Biochemist: The target is 8-oxo-dGTP diphosphatase from Actinomycetes, with this sequence: MTRYKACIDVHLILRRADEILLGQRQNTGYADGCWHLPSGHTEDSEPATGALIREAAEEIGVRIDPAEVRFTHLMHHRTNEGRIALFFEVTRWSGEIVNTEPDKCTGWHWYPLTALPDQMIPYAAEALHHYLKGDVYAERGWEQP

The starting minibinder is: HRSPSERRFNRRARELLERAAAATDPEERERLYREGYSAVQVFVEEAHNFRGASGEHDSEILEAAARRGPEEGRRYLFELLDRFDREDQQQQ

Backbone model:
């Protein structure tokens, strides 16, 4: 039998004071109308921080110095048969935020960490609460009936 | 036992699908249906995460709804939501 494999996803907590950047999905065929962090899969042959910087440029047009990337939280969640979600905080970057895929995202907006939108993707909302508490690790969706 | 996220997305899905059923403008009906469908997807994903339940049959129903338009697809989606509601009642 083959070994179980989990996807590694990176998530950007782009932070300005007590606000973070969130985008709203549209016309993607999945979770449309939900808010999420700039994020994406790691690719073959790249480390997680490299994927984070690449995704930031691709989705919101900003450039991030690797020295500014701070790991904050890891969530092992059961969504889609198990994923490792890594969360990185960045408070300094270059370039202006732009919506690079307007057909698939309504826009990127700053939200207070204490007032996240109701229709945020559930695992990411939970991970942000962990991030605020300073939790380094969490598991989600592994409770058995 | 339904989690808070399951309750939120079930409610959102039902509200959107009911509005789609009542809409007279075809473009609005299609838009509401697509948003309702997406809310059902998130609900089912959350239910599988928290219950450990098999999702094999649920995925087939979602695909069938996606292939049908908003009028017939809504029936599949409501039947799916209603089945989860019945299962939740039986576990109480």
């Amino acid at each position: 039998m083959t070994r179980y494999k989990a996807c590694i996803d990176v998530h950007l907590i782009l932070r300005r004071a007590d606000e973070i950047l969130l985008g709203q999905r549209q016309n993607t065929g999945y979770a449309d109308g939900c808010w999420h962090l700039p994020s994406g899969h790691t690719e073959d042959s790249e480390p997680a921080t490299g994927a984070l910087i690449r995704e930031a440029a691709e989705e919101i047009g900003v450039r991030i110095d690797p020295a500014e990337v701070r790991f904050t939280h890891l969530m092992h969640h059961r969504t889609n048969e198990g994923r490792i979600a890594l969360f990185f905080e960045v408070t300094r970057w270059s370039g202006e935020i732009v919506n690079t895929e307007p057909d698939k995202c309504t826009g990127w907006h700053w939200y207070p960490l204490t007032a996240l939108p109701d229709q945020m993707i559930p695992y990411a909302a939970e991970a942000l609460h962990h991030y605020l508490k300073g939790d380094v690790y969490a598991e989600r969706g592994w409770e058995q009936p | 036992h339904r989690s808070p996220s399951e309750r939120r997305f079930n409610r959102r899905a039902r509200e959107l699908l009911e509005r789609a059923a009542a809409a007279t403008d075809p473009e609005e009906r299609e838009r509401l249906y697509r948003e309702g469908y997406s809310a059902v997807q998130v609900f089912v994903e959350e239910a599988h995460n928290f219950r450990g339940a098999s999702g094999e049959h649920d995925s087939e129903i979602l695909e069938a709804a996606a292939r049908r338009g908003p009028e017939e697809g809504r029936r599949y989606l409501f039947e799916l939501l209603d089945r989860f509601d019945r299962e939740d009642q039986q576990q109480q």

Structural biologist: All the structures and binding changes we discuss are computed predictions, not laboratory measurements.

Biochemist: The first step changes the binder's E46 to leucine, E46L. What happens?

Structural biologist: Predicted binding is greatly reduced. E46, on the binder's second helix, lies against target P122 and forms a salt bridge with target R140. Leucine cannot supply that charge, and the variant has no reliable placement on the target. The starting design remains the reference.

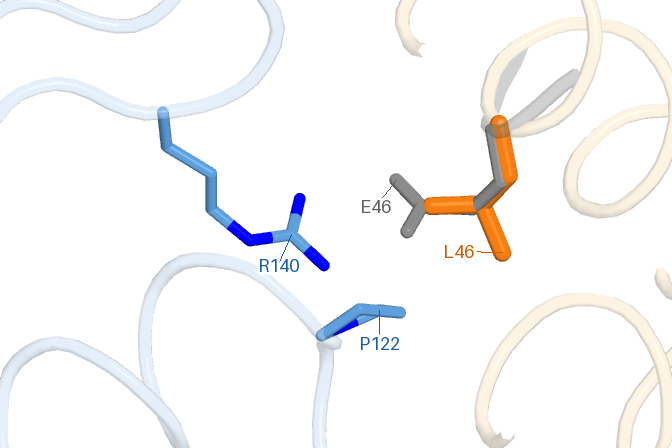
E46L laid onto the earlier pose near target P122 and R140, with the old side chain gray, the new one orange and target residues blue. Dashes in these pictures mark polar contacts in a single prediction; only those that persist from model to model count as bonds in the text.

Biochemist: What about N49Q, further along that helix?

Structural biologist: Predicted binding is essentially unchanged. The binder's asparagine hydrogen-bonds to target T79. The longer glutamine instead bonds to the target's R78 backbone and R140, and rests against R78 and G141. The exchange seems to be an even one, so the reference stays.

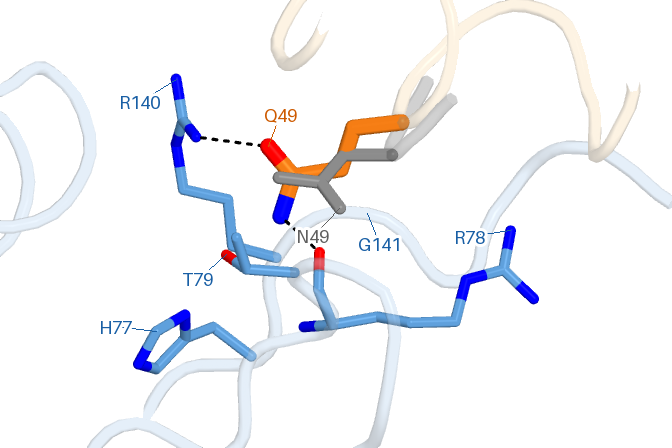
N49Q with target H77, R78, T79, R140 and G141.

Biochemist: Next come E6M, R12W, Y33F and E35L together.

Structural biologist: They leave predicted binding about where it was, and none is kept. Binder W12 extends the arginine's contact with target Q119 to G33 and C34, L35 grazes target D32 and G33, and positions 6 and 33 make no lasting contact. Hydrogen bonds also shift: binder Q41 loses target G29, N49 trades target T79 for the R78 backbone, and E45 gains target N80. Gains and losses may cancel.

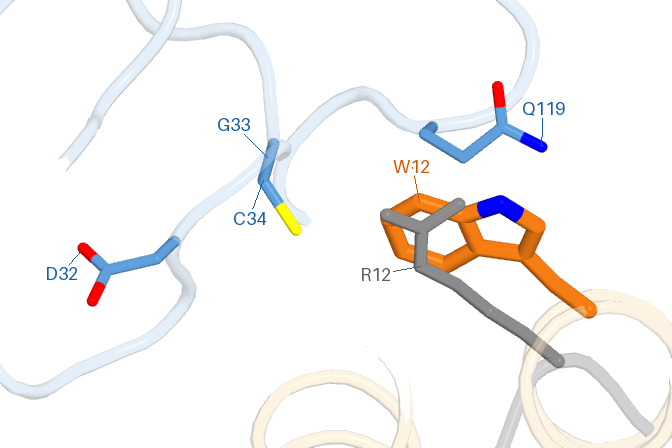
R12W with target D32, G33, C34 and Q119.

Biochemist: And N49L?

Structural biologist: This change is predicted to strengthen binding, and it becomes the reference. Leucine gives up the hydrogen bond to target T79 and settles against target R78 and G141. Glutamine reached those residues without benefit, so I infer that the patch prefers a nonpolar partner, perhaps for the hydrocarbon part of the arginine.

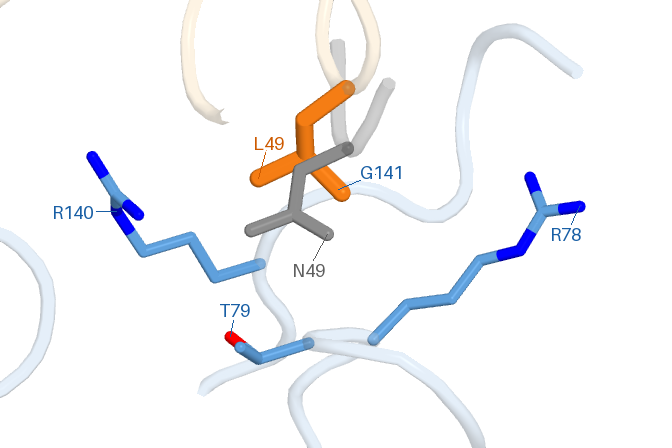
N49L with target R78, T79, R140 and G141.

Biochemist: How does F9W, on the first helix, fare?

Structural biologist: It is predicted to destabilize the complex and is dropped. Binder F9 nestles against target C34, Q119 and P122. Tryptophan loses C34, while binder S5 loses target P122 and binder V42 loses target A31. The bigger ring probably pushes the surrounding surfaces apart.

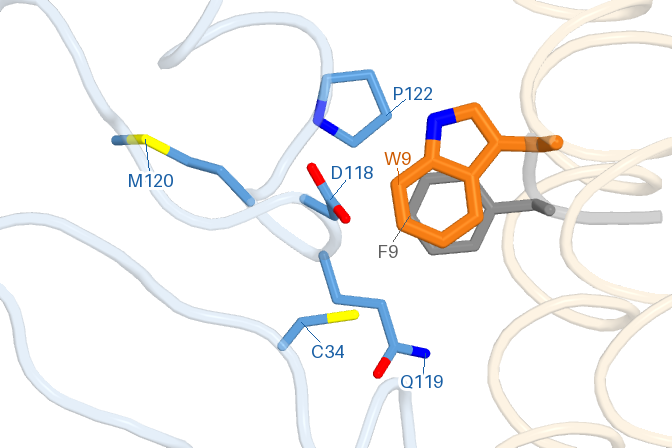
F9W with target C34, D118, Q119, M120 and P122.

Biochemist: What does Q41L do?

Structural biologist: Predicted binding is reduced, so glutamine stays. From the binder's second helix, its amide hydrogen-bonds to the backbone of G29 in a target loop. Leucine only brushes G29, probably leaving that polar backbone without a partner.

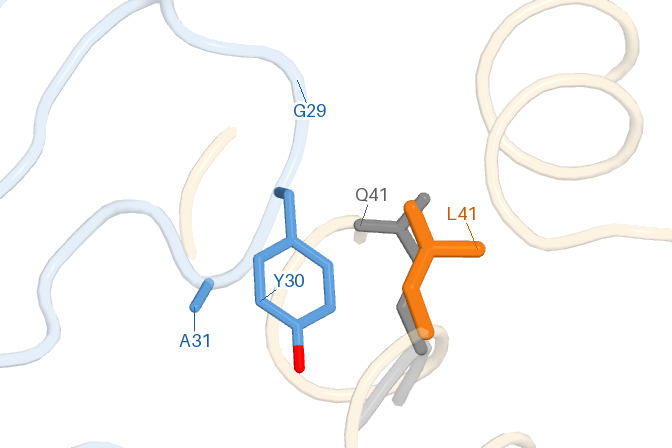
Q41L with target G29, Y30 and A31.

Biochemist: Now take A13L, E15D, H48V and F50A as one step.

Structural biologist: The set is predicted to weaken binding severely and is discarded. No dependable binding arrangement emerges. In the reference, only binder F50 among these has a steady partner, target R140. The others might affect the binder's own fold, since aspartate and valine are relatively poor helix formers, but I cannot single out a cause.

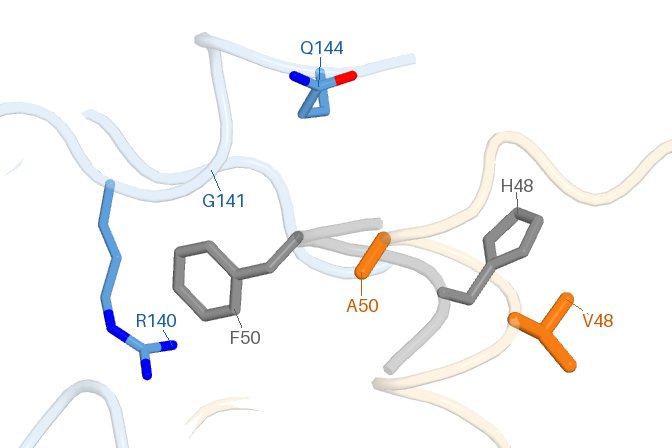
F50A and H48V laid onto the earlier pose, with target R140, G141 and Q144.

Biochemist: What about E46Q?

Structural biologist: Predicted binding is sharply reduced, and the docking becomes uncertain, so the reference holds. Glutamine has nearly the shape of glutamate but no charge. That suggests the salt bridge to target R140 matters more than simply filling the space beside target P122.

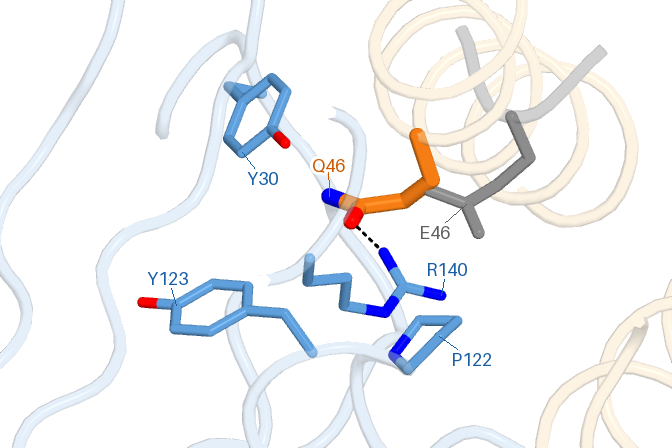
E46Q with target Y30, P122, Y123 and R140.

Biochemist: And E35L by itself?

Structural biologist: It is predicted to boost binding and joins the reference. The glutamate, on the binder's second helix, only skims target D32, whereas leucine rests against it. Removing a negative charge beside an aspartate may be the benefit. The earlier combination containing E35L showed no gain, but it had other changes and a different reference.

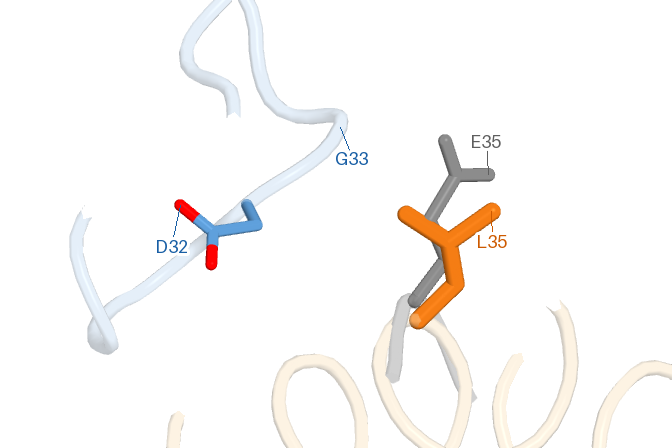
E35L with target D32 and G33.

Biochemist: The next step combines E27A, S38G, F50A and E79A.

Structural biologist: Predicted binding is improved, and all four are carried forward. Binder S38 lay against target A31 and D32 and bonded to the D32 backbone. Glycine keeps only a light touch, but binder Q41 gains a hydrogen bond to the target's A31 backbone, perhaps because the loop can come closer. Binder A50 gives up target R140 and just reaches Q144, while positions 27 and 79 have no steady partners. No single change can take the credit, though F50A is evidently tolerated in this company.

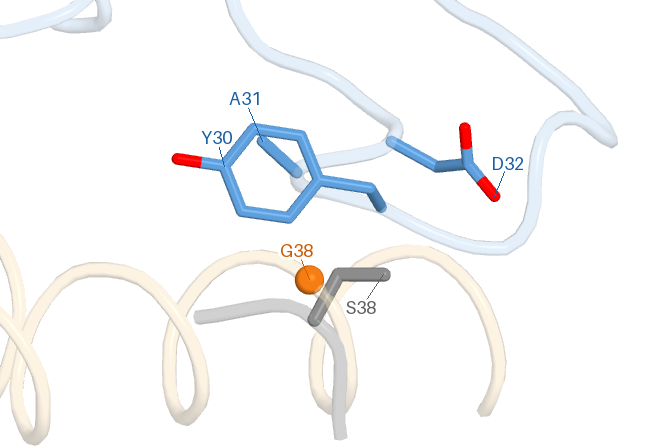
S38G with target Y30, A31 and D32.

Biochemist: What happens with E46R?

Structural biologist: It is predicted to destabilize the complex greatly, with no trustworthy pose, and is not adopted. A long, positive side chain replaces the glutamate that pairs with target R140, presumably turning attraction into repulsion.

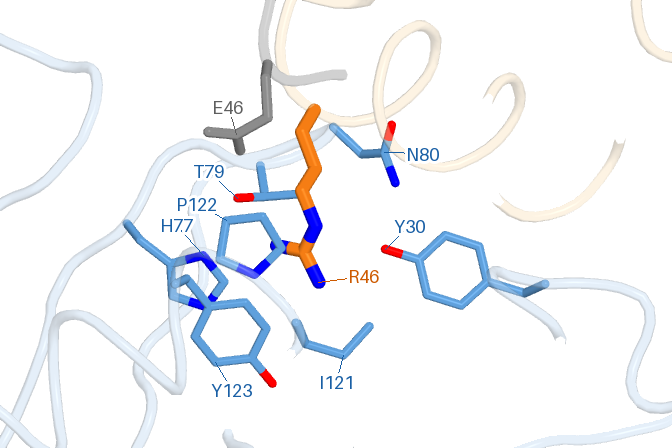
E46R laid onto the earlier pose, with target Y30, H77, T79, N80, I121, P122 and Y123.

Biochemist: And its neighbor, E45V?

Structural biologist: That is predicted to diminish binding, so the glutamate remains. Binder E45 hydrogen-bonds to target Y30 and lies against both Y30 and T79. Short, nonpolar valine keeps only T79. A new hydrogen bond from binder R34 to target N27 apparently cannot make up for losing the tyrosine.

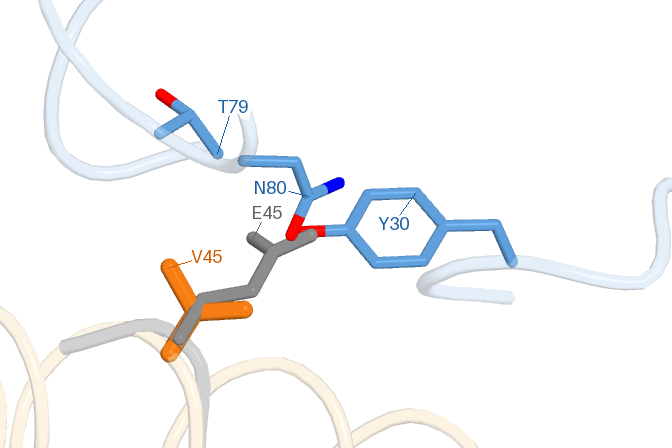
E45V with target Y30, T79 and N80.

Biochemist: How about L49F?

Structural biologist: Predicted binding is reduced, and leucine stays. Phenylalanine keeps target R78 and adds T79 and R140, but loses G141. The contacts alone do not explain the drop, though a bulky, flat ring may fit this patch less well than leucine's branched tip.

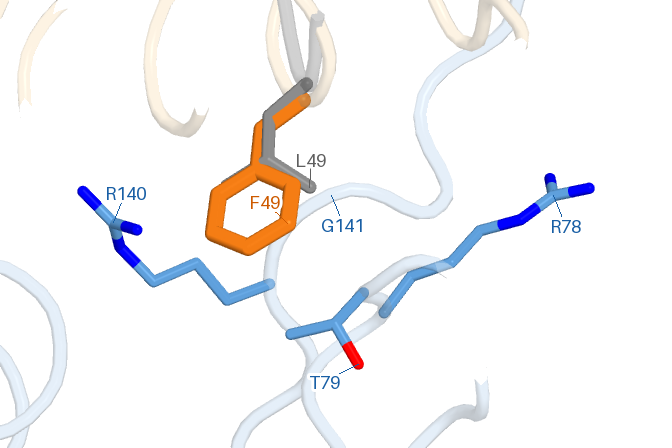
L49F with target R78, T79, R140 and G141.

Biochemist: What does F9I give?

Structural biologist: A large reduction in predicted binding, so F9 is retained. Isoleucine keeps target Q119 but loses C34 and P122, and binder S5 also leaves P122. Binder R12 gains a hydrogen bond to Q119 without rescuing it. Considering tryptophan too, this site seems to need phenylalanine's particular size and shape.

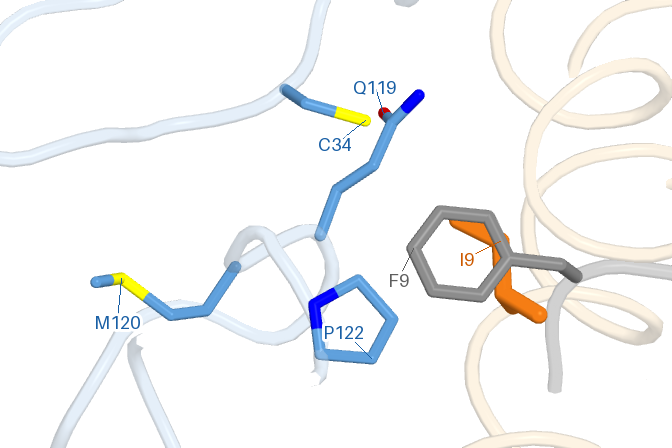
F9I with target C34, Q119, M120 and P122.

Biochemist: And Y33F alone?

Structural biologist: Predicted binding is effectively unchanged, as is the reference. Neither ring makes steady contact with the target from this spot on the binder's second helix, so the hydroxyl seems to contribute little.

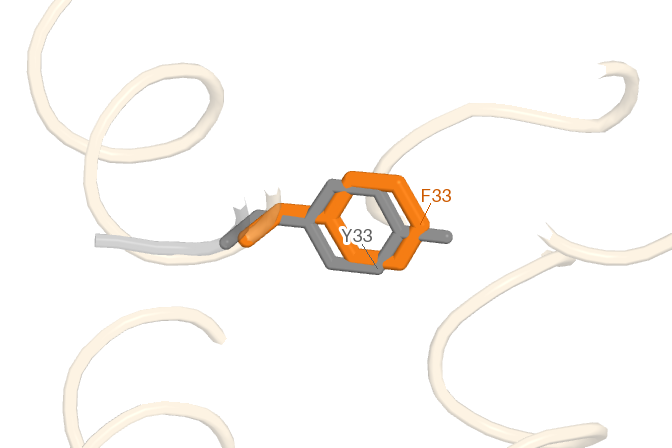
Y33F, with no target residue close enough to be drawn.

Biochemist: What about E46D?

Structural biologist: It is predicted to weaken binding, though less than the other replacements there, and is set aside. Aspartate preserves both the salt bridge to target R140 and the contact with P122, but binder S5 loses P122. Charge appears to hold the arrangement together, while the shorter side chain may force a less favorable fit.

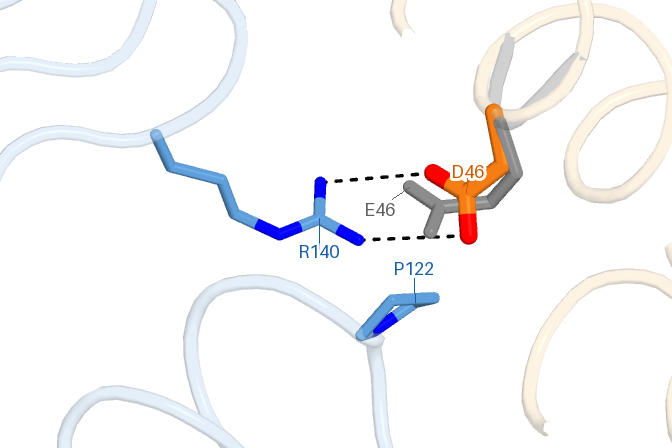
E46D with target P122 and R140.

Biochemist: Next are R8Y, R12Y, A39N and Q41V together.

Structural biologist: Predicted binding is heavily reduced, with no convincing placement, and none is kept. In the reference, binder R8 and R12 lean on target D118 and Q119 respectively, while A39 has no steady partner. Binder Q41 touches target Y30 and bonds to the G29 and A31 backbone, which valine cannot do. That fits the Q41L result, but any of these changes could contribute.

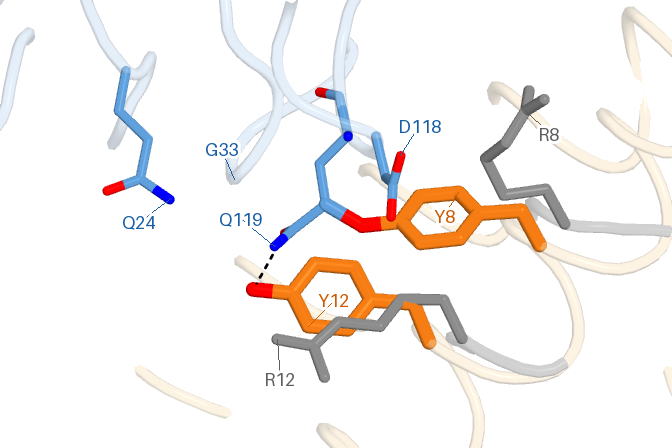
R8Y and R12Y with target Q24, G33, D118 and Q119.

Biochemist: And L35F, Y37E, L49E and R51K?

Structural biologist: Together they are predicted to diminish binding, so the reference stands. Binder F35 spreads over target Q24, Q26, D32 and G33, and its backbone bonds to Q119. However, binder E49 loses target R78 and G141, E37 loses a faint touch on target G29, and K51 grazes target P145 instead of Q144. Binder E6 gains a salt bridge to target R140, but binder S5, R8 and Q41 lose target P122, D118 and G29 respectively. The new contacts seem not to repay the lost ones, though the blame cannot be divided.

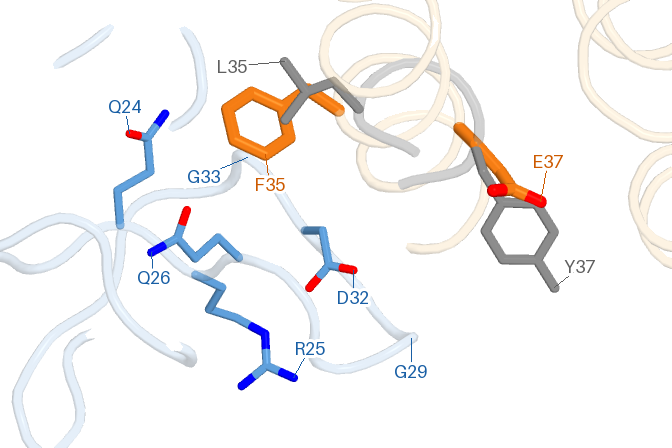
L35F and Y37E with target Q24, R25, Q26, G29, D32 and G33.

Biochemist: What does L35N do?

Structural biologist: Predicted binding is virtually unchanged, and leucine stays. In this reference it only brushes target D32 and G33. Asparagine rests on G33, and binder R12 gains a hydrogen bond to target Q119. Since a polar residue does as well, the earlier E35L gain probably owes more to removing charge than to adding a greasy surface.

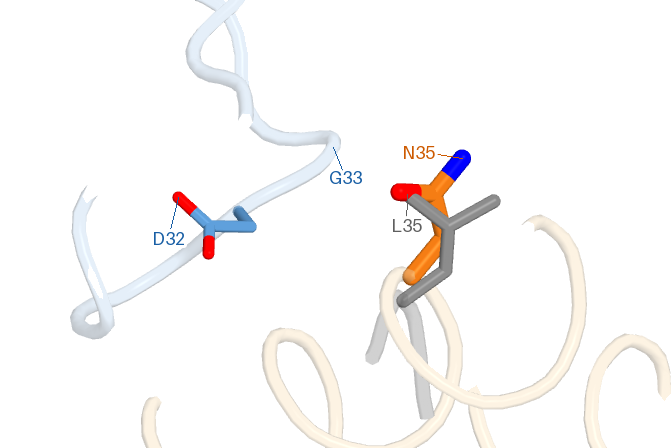
L35N with target D32 and G33.

Biochemist: Which design comes out best overall?

Structural biologist: The one carrying N49L, E35L, E27A, S38G, F50A and E79A. Its predicted binding is greatly improved over the start, and its interface is modelled with confidence. Its sequence is: HRSPSERRFNRRARELLERAAAATDPAERERLYRLGYGAVQVFVEEAHLARGASGEHDSEILEAAARRGPEEGRRYLFALLDRFDREDQQQQ

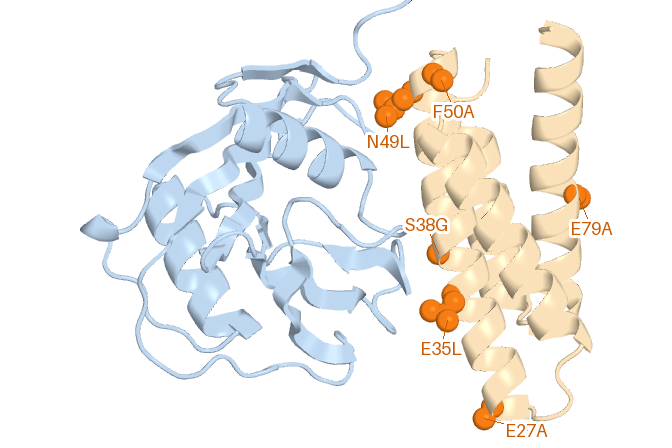
The whole final complex, with the target pale blue, the binder pale orange and side chains that differ from the start as orange spheres.

Biochemist: So what does this target want from a binder?

Structural biologist: The predictions favor two helices that meet around target P122. The first supplies phenylalanine at position 9 against target C34, Q119 and P122, flanked by binder S5, R8 and R12. The second supplies V42 against target A31 and P122 and, above all, glutamate at 46 to pair with target R140.

They also favor polar partners for the target's G29 to A31 loop: glutamine at binder position 41 for its backbone, and glutamate at 45 for Y30. Position 49 does best with a medium-sized nonpolar side chain, leucine, against target R78 and G141. Position 35 seems to want an uncharged residue near target D32, while glycine at 38 is supported only as part of a group.

The predictions argue against neutralizing, reversing or shortening E46, replacing F9 with a larger ring or a branched side chain, making position 41 or 45 nonpolar, and putting a bulky ring at 49. Extra contacts are not enough if they cost the ones that already fit.